Nanobody design against a bacterial RelE/StbE toxin

The target is a type II toxin-antitoxin mRNA interferase toxin of the RelE/StbE family.

Target sequence: MVLFLTKTFQKNFQKLPKNIQTKVENSLRKIHLNPYTGKKLLGELEGEFSFRLGKYRIIYFIYREKNIWIETVRHRKDVYKKK

Starting nanobody, numbered sequentially along the chain: QVQLQESGGGLVQAGGSLRLTCALSERISDSNVLGWFRQPPGKEREFVASLIVIFGSTHYTDSVKGRFTISRDNAENTLYLQMNSLKTEDTAVYYCAASEEVFWDSGNPYDYWGQGTQVTVSS

This is the structural model for those sequences.
């Protein structure tokens, strides 16, 4: 399993509160260890996963069962918003 | 394509210090992981230190912990390796490297490499 960060994720990370930022690395290590631990998303985000980090959600997908792409991190209320 | 160029190598006595510099052609923030490797005479290239750019977290091989420090300067687009309390076994060609992968299970994910700079530690 290989884990990648998108540019969009990196931009959104910088906007997170500092106390959330410090927990993100550990959250990504958990996703890397078991990418299926996140919740499968439905609707227009079908095929993607959500990992809970407090009020925030890390959105990612798994490509060819080997590559984990971390797409973004958003407040839970914004998960289905385009941005 | 990021290009990397090391400098700051040289001859130093055991117990001394050197600071290696790695200049990057692109912004450091566009890389995911930066690292230092070394190749001792007659041996395979080995890991020395790494920096996960977005988190600022560092990792070191056991033989250099407490003596070497990896760091960066985003304004100058430069990666550093501060080497203190040098030993003769630290003699090697030192390489900086960059990876787009953040975590991996095995293998060497570093796709971009510098040309190397020689560090020689005399007794």
């Amino acid at each position: 399993m290989v884990l990648f960060l998108t540019k969009t994720f990196q931009k959104n990370f910088q906007k997170l509160p500092k106390n959330i930022q410090t927990k993100v690395e550990n959250s990504l290590r958990k996703i890397h260890l078991n990418p299926y631990t996140g919740k499968k998303l439905l609707g227009e985000l079908e095929g993607e996963f959500s990992f809970r980090l407090g009020k925030y959600r890390i959105i990612y997908f798994i490509y060819r069962e080997k590559n984990i792409w971390i797409e973004t991190v958003r407040h839970r209320k914004d998960v289905y918003k385009k941005k | 394509q990021v290009q990397l160029q090391e400098s700051g190598g040289g001859l130093v006595q055991a117990g001394g210090s050197l600071r290696l510099t790695c200049a990057l052609s692109e912004r450091i923030s566009d890389s995911n992981v930066l690292g230092w490797f070394r190749q001792p005479p007659g041996k395979e290239r080995e890991f020395v230190a790494s920096l996960i750019v977005i988190f600022g977290s560092t990792h070191y091989t056991d033989s250099v912990k407490g003596r070497f420090t990896i760091s960066r300067d985003n304004a100058e687009n430069t990666l550093y390796l501060q080497m203190n309390s040098l030993k003769t076994e630290d003699t090697a060609v030192y390489y900086c490297a960059a990876s787009e992968e953040v975590f991996w299970d095995s293998g060497n994910p570093y796709d971009y490499w510098g040309q190397g700079t020689q560090v020689t530690v005399s007794s």

All structures and binding outcomes here are predictions drawn from modelled interfaces, not measurements.

1. What does N32R/I54V/S57Q do to the starting nanobody? In CDR1, N32 hydrogen-bonds to target Q10; in CDR2, I54 rests against target F9, Q10 and F13, and S57 hydrogen-bonds to target E25. The mutant is a far poorer predicted binder, with no reliable pose. Longer polar side chains may overshoot their partners, and valine offers less nonpolar surface.

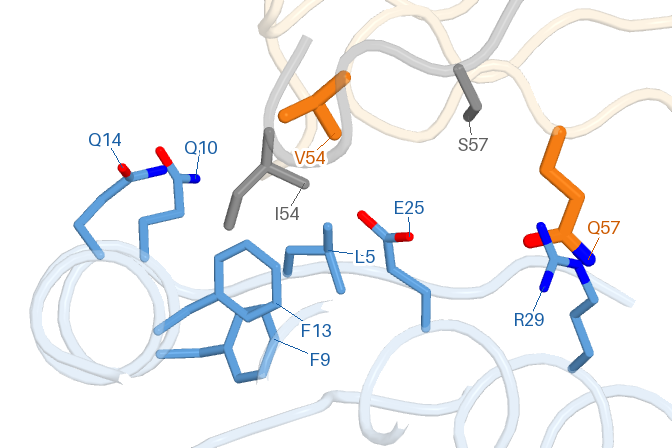
I54V and S57Q near target F9, Q10, F13 and E25, with old side chains gray, new ones orange and target residues blue. Each close-up shows one of several predicted models, with close polar atoms joined by dashes; the text counts only contacts that most of the models share.

2. How does I54L/F55L/F103I compare with the same parent? Beside I54, F55 lies against target F13, V24, E25 and L28, while F103 in CDR3 meets target L3, L28, R29 and H32. Binding is expected to be much weaker, and the nanobody cannot be placed confidently. All three positions remain hydrophobic, so shape or aromatic character probably matters.

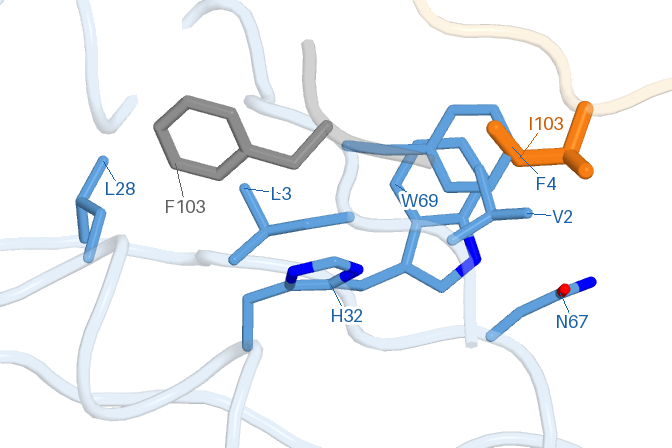
F103I near target L3, L28 and H32.

3. What follows from E101G/D105T in CDR3? E101 lies against target V2 and F4, and D105 hydrogen-bonds to target H32 and the M1 backbone. This mutant is a better predicted binder and becomes the parent. G101 only grazes target V2, L3 and F4, and T105 grazes H32. The thinner contacts do not explain the gain, though glycine may ease the loop's fit or remove a charge from nonpolar surroundings.

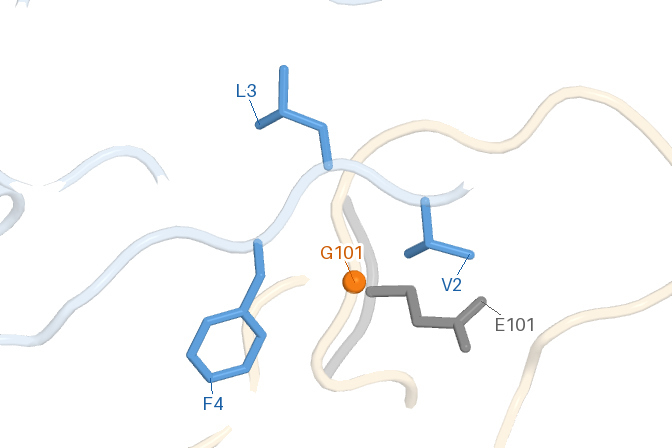
E101G beside target V2, L3 and F4.

4. How does D30S/G101L/F103Y fare? In this parent, D30 has no steady contact, G101 skims the target's first strand, and F103 brushes target M1, V2 and H32. The mutant is expected to be a far weaker binder and has no dependable pose. Leucine may crowd the strand, although the added hydroxyl or lost charge could also contribute.

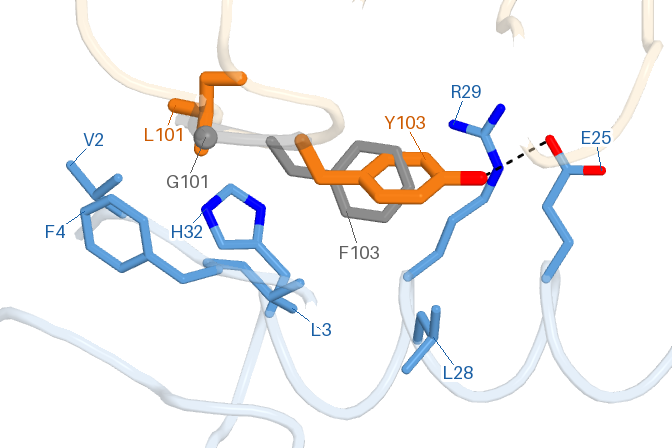
F103Y and G101L near target V2, L3, F4 and H32.

5. What is the effect of N32Q/I54R? N32 now lacks a steady partner, while I54 nestles against target L5, Q10 and F13. The result is a much poorer predicted binder whose placement is uncertain. Arginine plausibly pays for bringing a charge into a largely nonpolar patch on a basic protein.

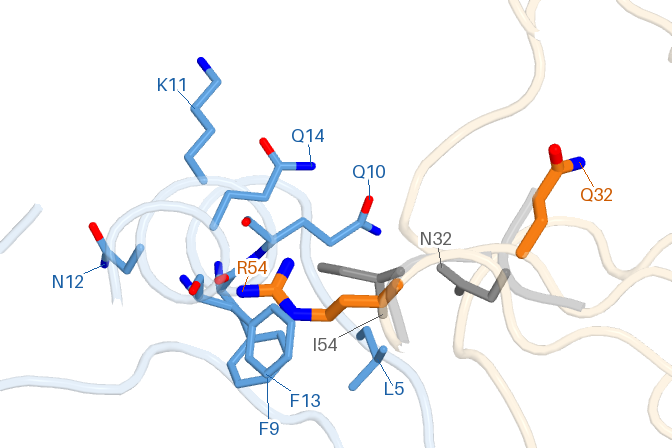
I54R and N32Q near target L5, Q10 and F13.

6. Where does N32Y/F55Y leave the design? N32 has no regular contact, and F55 sits against target F13, E25 and L28. Far weaker binding is expected, and no convincing pose emerges. A hydroxyl at 55 might be buried without a partner, or a ring at 32 might not fit.

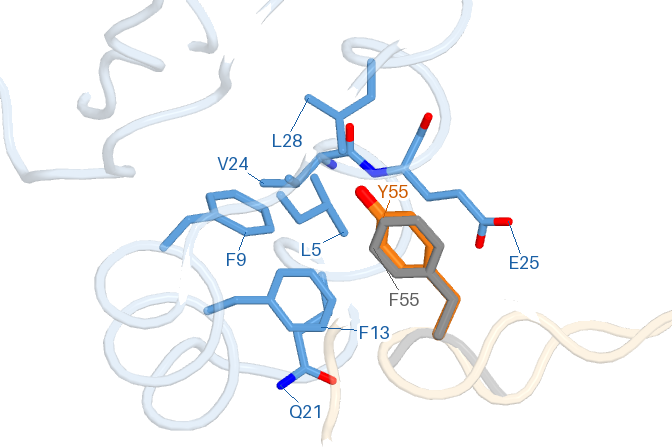
F55Y near target F13, E25 and L28.

7. What happens with G101L/T105Q? G101 lightly touches target V2, L3 and F4, as T105 does target H32. The mutant is a far poorer predicted binder, without a settled pose. Both side chains grow, and a second setback involving L101 suggests that this part of the loop has little room.

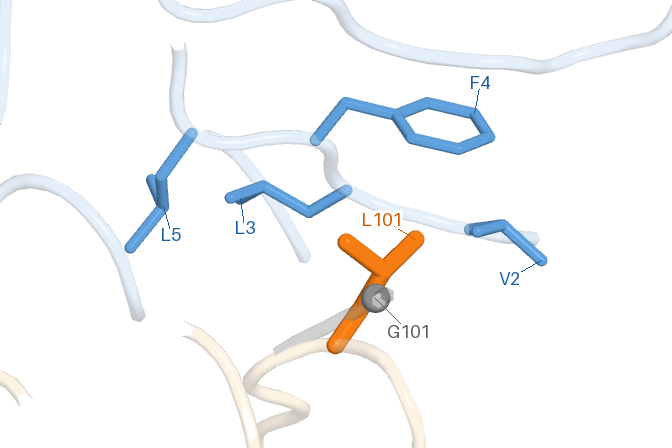
G101L beside target V2, L3 and F4.

8. What does S29D/V33T/N108E bring? In CDR1, S29 grazes target Q10; neither V33 nor N108 in CDR3 has a steady contact. The mutant is expected to be a stronger binder, and all three substitutions carry forward. D29 forms a salt bridge with target K7, E108 lies against target M1 and hydrogen-bonds to its backbone, and T33 stays unengaged. The acids probably complement the basic target, though their contributions cannot be separated.

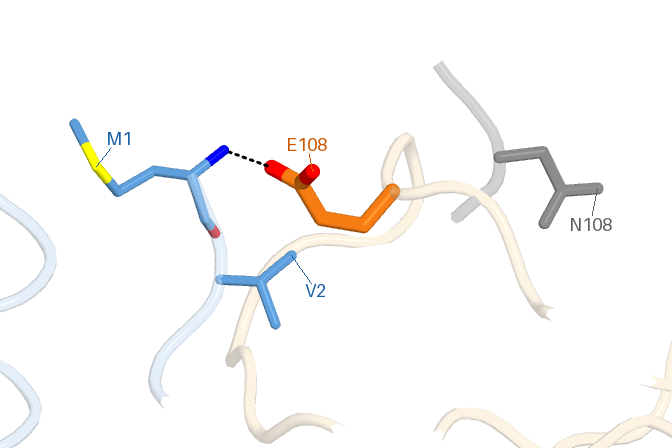
N108E beside target M1 and V2.

9. How does this parent respond to F55W/S57A? F55 contacts target F13, E25 and L28, and S57 hydrogen-bonds to that same E25. The mutant is a much poorer predicted binder and cannot be positioned reliably. Tryptophan may be too large for the space between the target helices, and alanine cannot make serine's side-chain hydrogen bond.

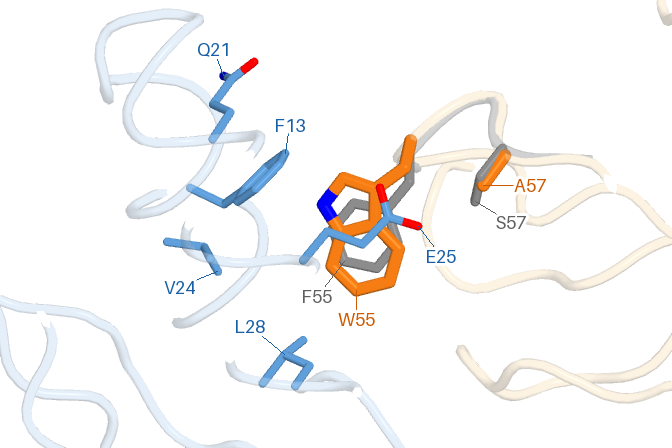
F55W and S57A near target F13, E25 and L28.

10. What comes of D30W/S31T/F55V? D30 brushes target Q10 and Q14, S31 rests on target L5, and F55 occupies its site by target F13 and L28. A far weaker binder is expected, with no trustworthy pose. Valine probably underfills the phenylalanine site, but the bulkier CDR1 could also be responsible.

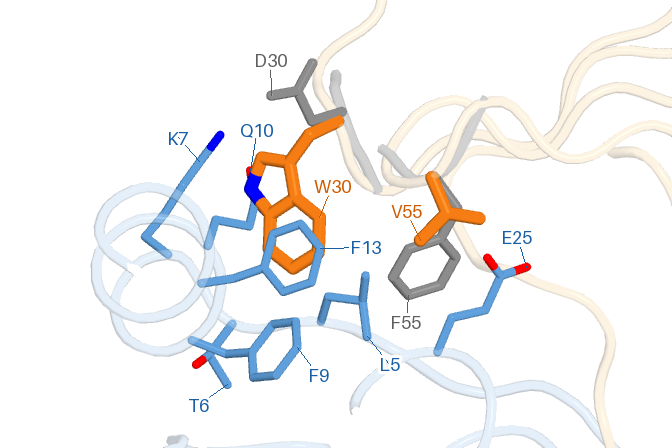
F55V and D30W near target K7, Q10, F13 and E25.

11. What does S31I/W104V change? S31 touches target L5, while W104 in CDR3 spreads across target L3, E25, L28, R29 and H32, hydrogen-bonding to E25. This is a poorer predicted binder. Neither new residue holds a contact, and although F103 moves onto target L3 and L28, the D29 salt bridge and E108 hydrogen bond disappear. Isoleucine may disturb CDR1, or the missing ring may go uncompensated.

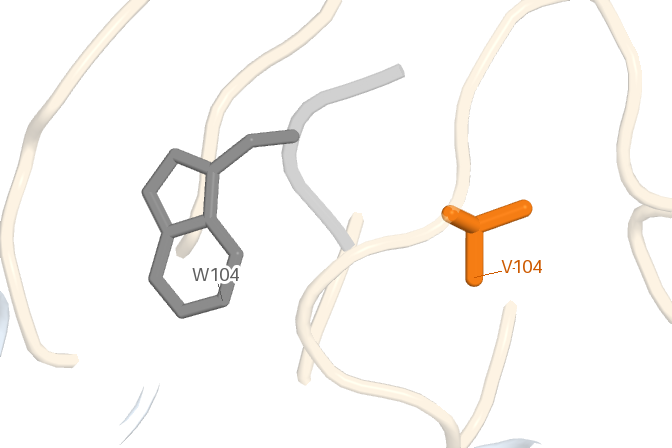
W104V, with no target residue close enough to be drawn.

12. How does E100L/G101H compare? E100 grazes target F4, and G101 skims target V2, L3 and F4. The mutant is expected to be a weaker binder. L100 still only grazes F4; H101 presses against V2 and F4, but E108 loses its hydrogen bond to target M1. Added bulk may shift the loop, and removing an acid may reduce attraction to the target.

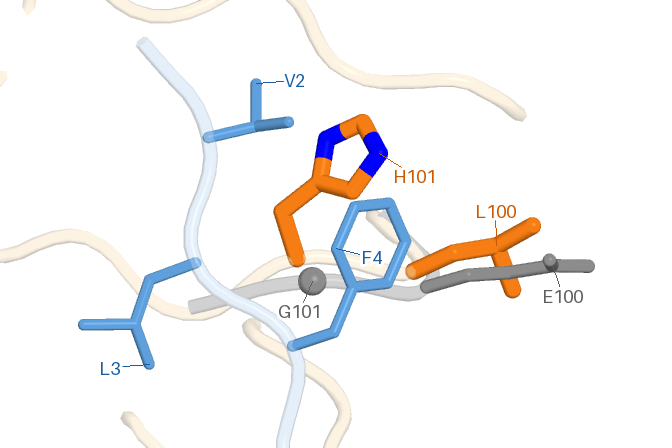
G101H and E100L beside target V2, L3 and F4.

13. What results from W104V/P109E? W104 covers target L3, E25, L28, R29 and H32, whereas P109 has no steady contact. The mutant is a better predicted binder and takes over as parent. V104 merely brushes target V2, E109 rests against V2, and F103 occupies much of the tryptophan's former site. S31, F55 and E100 gain contacts with target Q10, L5 and F4 respectively, while E108's hydrogen bond is lost. Replacing proline may let CDR3 resettle; since W104V also appears in mutant 11, its effect seems to depend on the accompanying substitution.

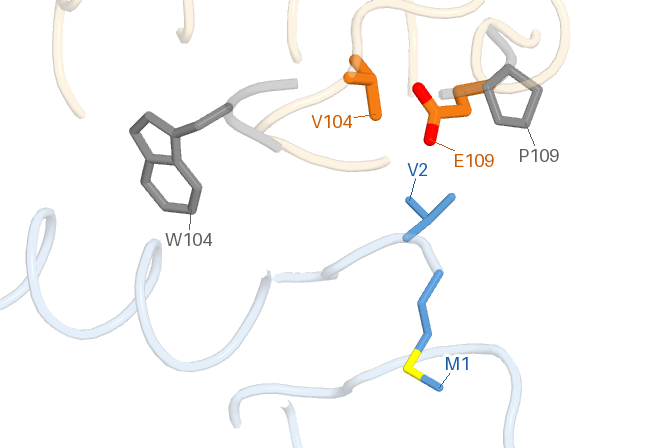
W104V and P109E near target M1 and V2.

14. What does S57F/G101L do here? S57 hydrogen-bonds to target E25, and G101 lightly contacts target V2, L3 and F4. Binding is expected to be far weaker, with no credible pose. Phenylalanine lacks serine's hydroxyl, and leucine may again crowd the strand.

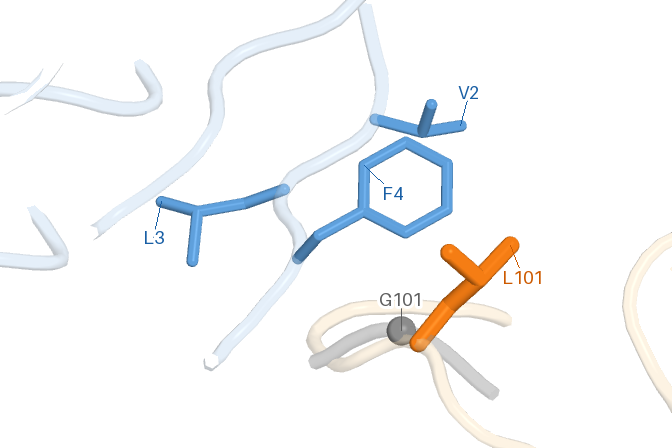
G101L next to target V2, L3 and F4.

15. What is the outcome of V102F/F103S? V102 makes a backbone-to-backbone hydrogen bond with target L3 and touches L3 and L5; F103 lies against target L3, L28, R29 and H32. The mutant is a far poorer predicted binder. F102 keeps the backbone bond and reaches target E25, L28 and R29, but leaves L5, while S103 makes no steady contact. S31, F55 and E100 lose their recent gains. Moving the ring by one position apparently fails to reproduce the parent's fit.

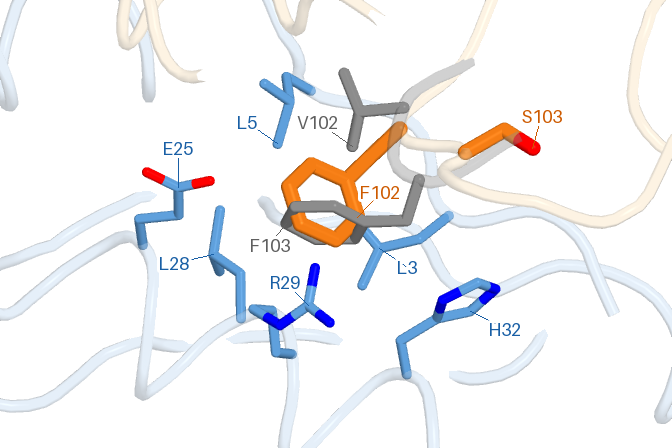
V102F and F103S near target L3, L5, L28, R29 and H32.

16. How does D29L/D30N/G101P fare? D29 forms a salt bridge with target K7 and a hydrogen bond with Q10, D30 brushes target Q10 and Q14, and G101 skims the first strand. The mutant is expected to be a weaker binder. L29 has no steady partner, N30 grazes target K7, P101 meets target V2 and F4, and S31 loses its contacts. Removing both acids probably loosens CDR1, and proline may constrain CDR3.

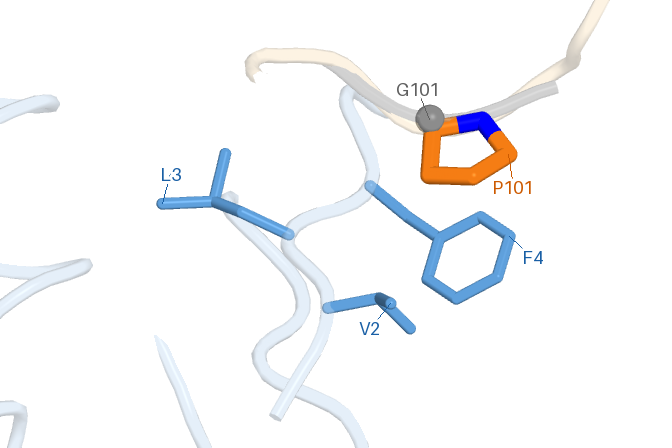
G101P beside target V2, L3 and F4.

The best design overall is mutant 13, a far better predicted binder than the start, with a confidently modelled interface. It carries S29D/V33T/E101G/W104V/D105T/N108E/P109E.

Final sequence: QVQLQESGGGLVQAGGSLRLTCALSERIDDSNTLGWFRQPPGKEREFVASLIVIFGSTHYTDSVKGRFTISRDNAENTLYLQMNSLKTEDTAVYYCAASEGVFVTSGEEYDYWGQGTQVTVSS

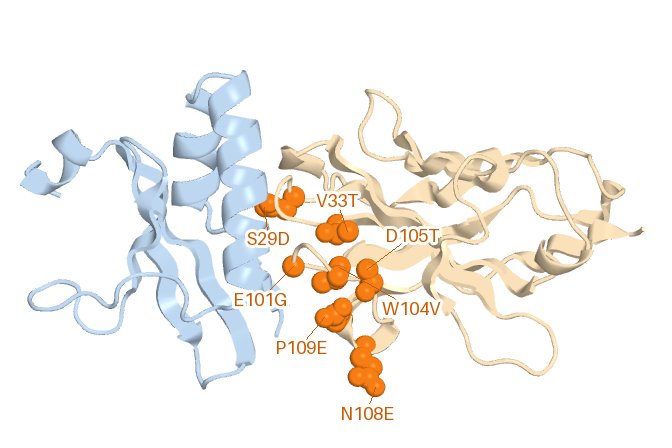
The final complex, with the target pale blue, the nanobody pale orange and side chains that differ from the start as orange spheres.

Because every mutant combines substitutions, the lessons for single positions are inferences. The predictions favor a hydrophobic center: I54 against target Q10 and F13, F55 against target L5, F13, E25 and L28, and F103 against target L3, L28, R29 and H32. V102 pairs its backbone with target L3, beside a glycine at 101. Around this center, they favor an acid at 29 for target K7, small S31 by target L5, the S57 hydroxyl for target E25, and glutamates at 100 and 109 near the target's first strand.

They disfavor reshaping the hydrophobic anchors, even conservatively, enlarging position 101, replacing S57 or stripping the acids from CDR1. Extra contacts alone are a poor guide, since this target appears to want a few well-fitted nonpolar side chains with small or acidic residues around them.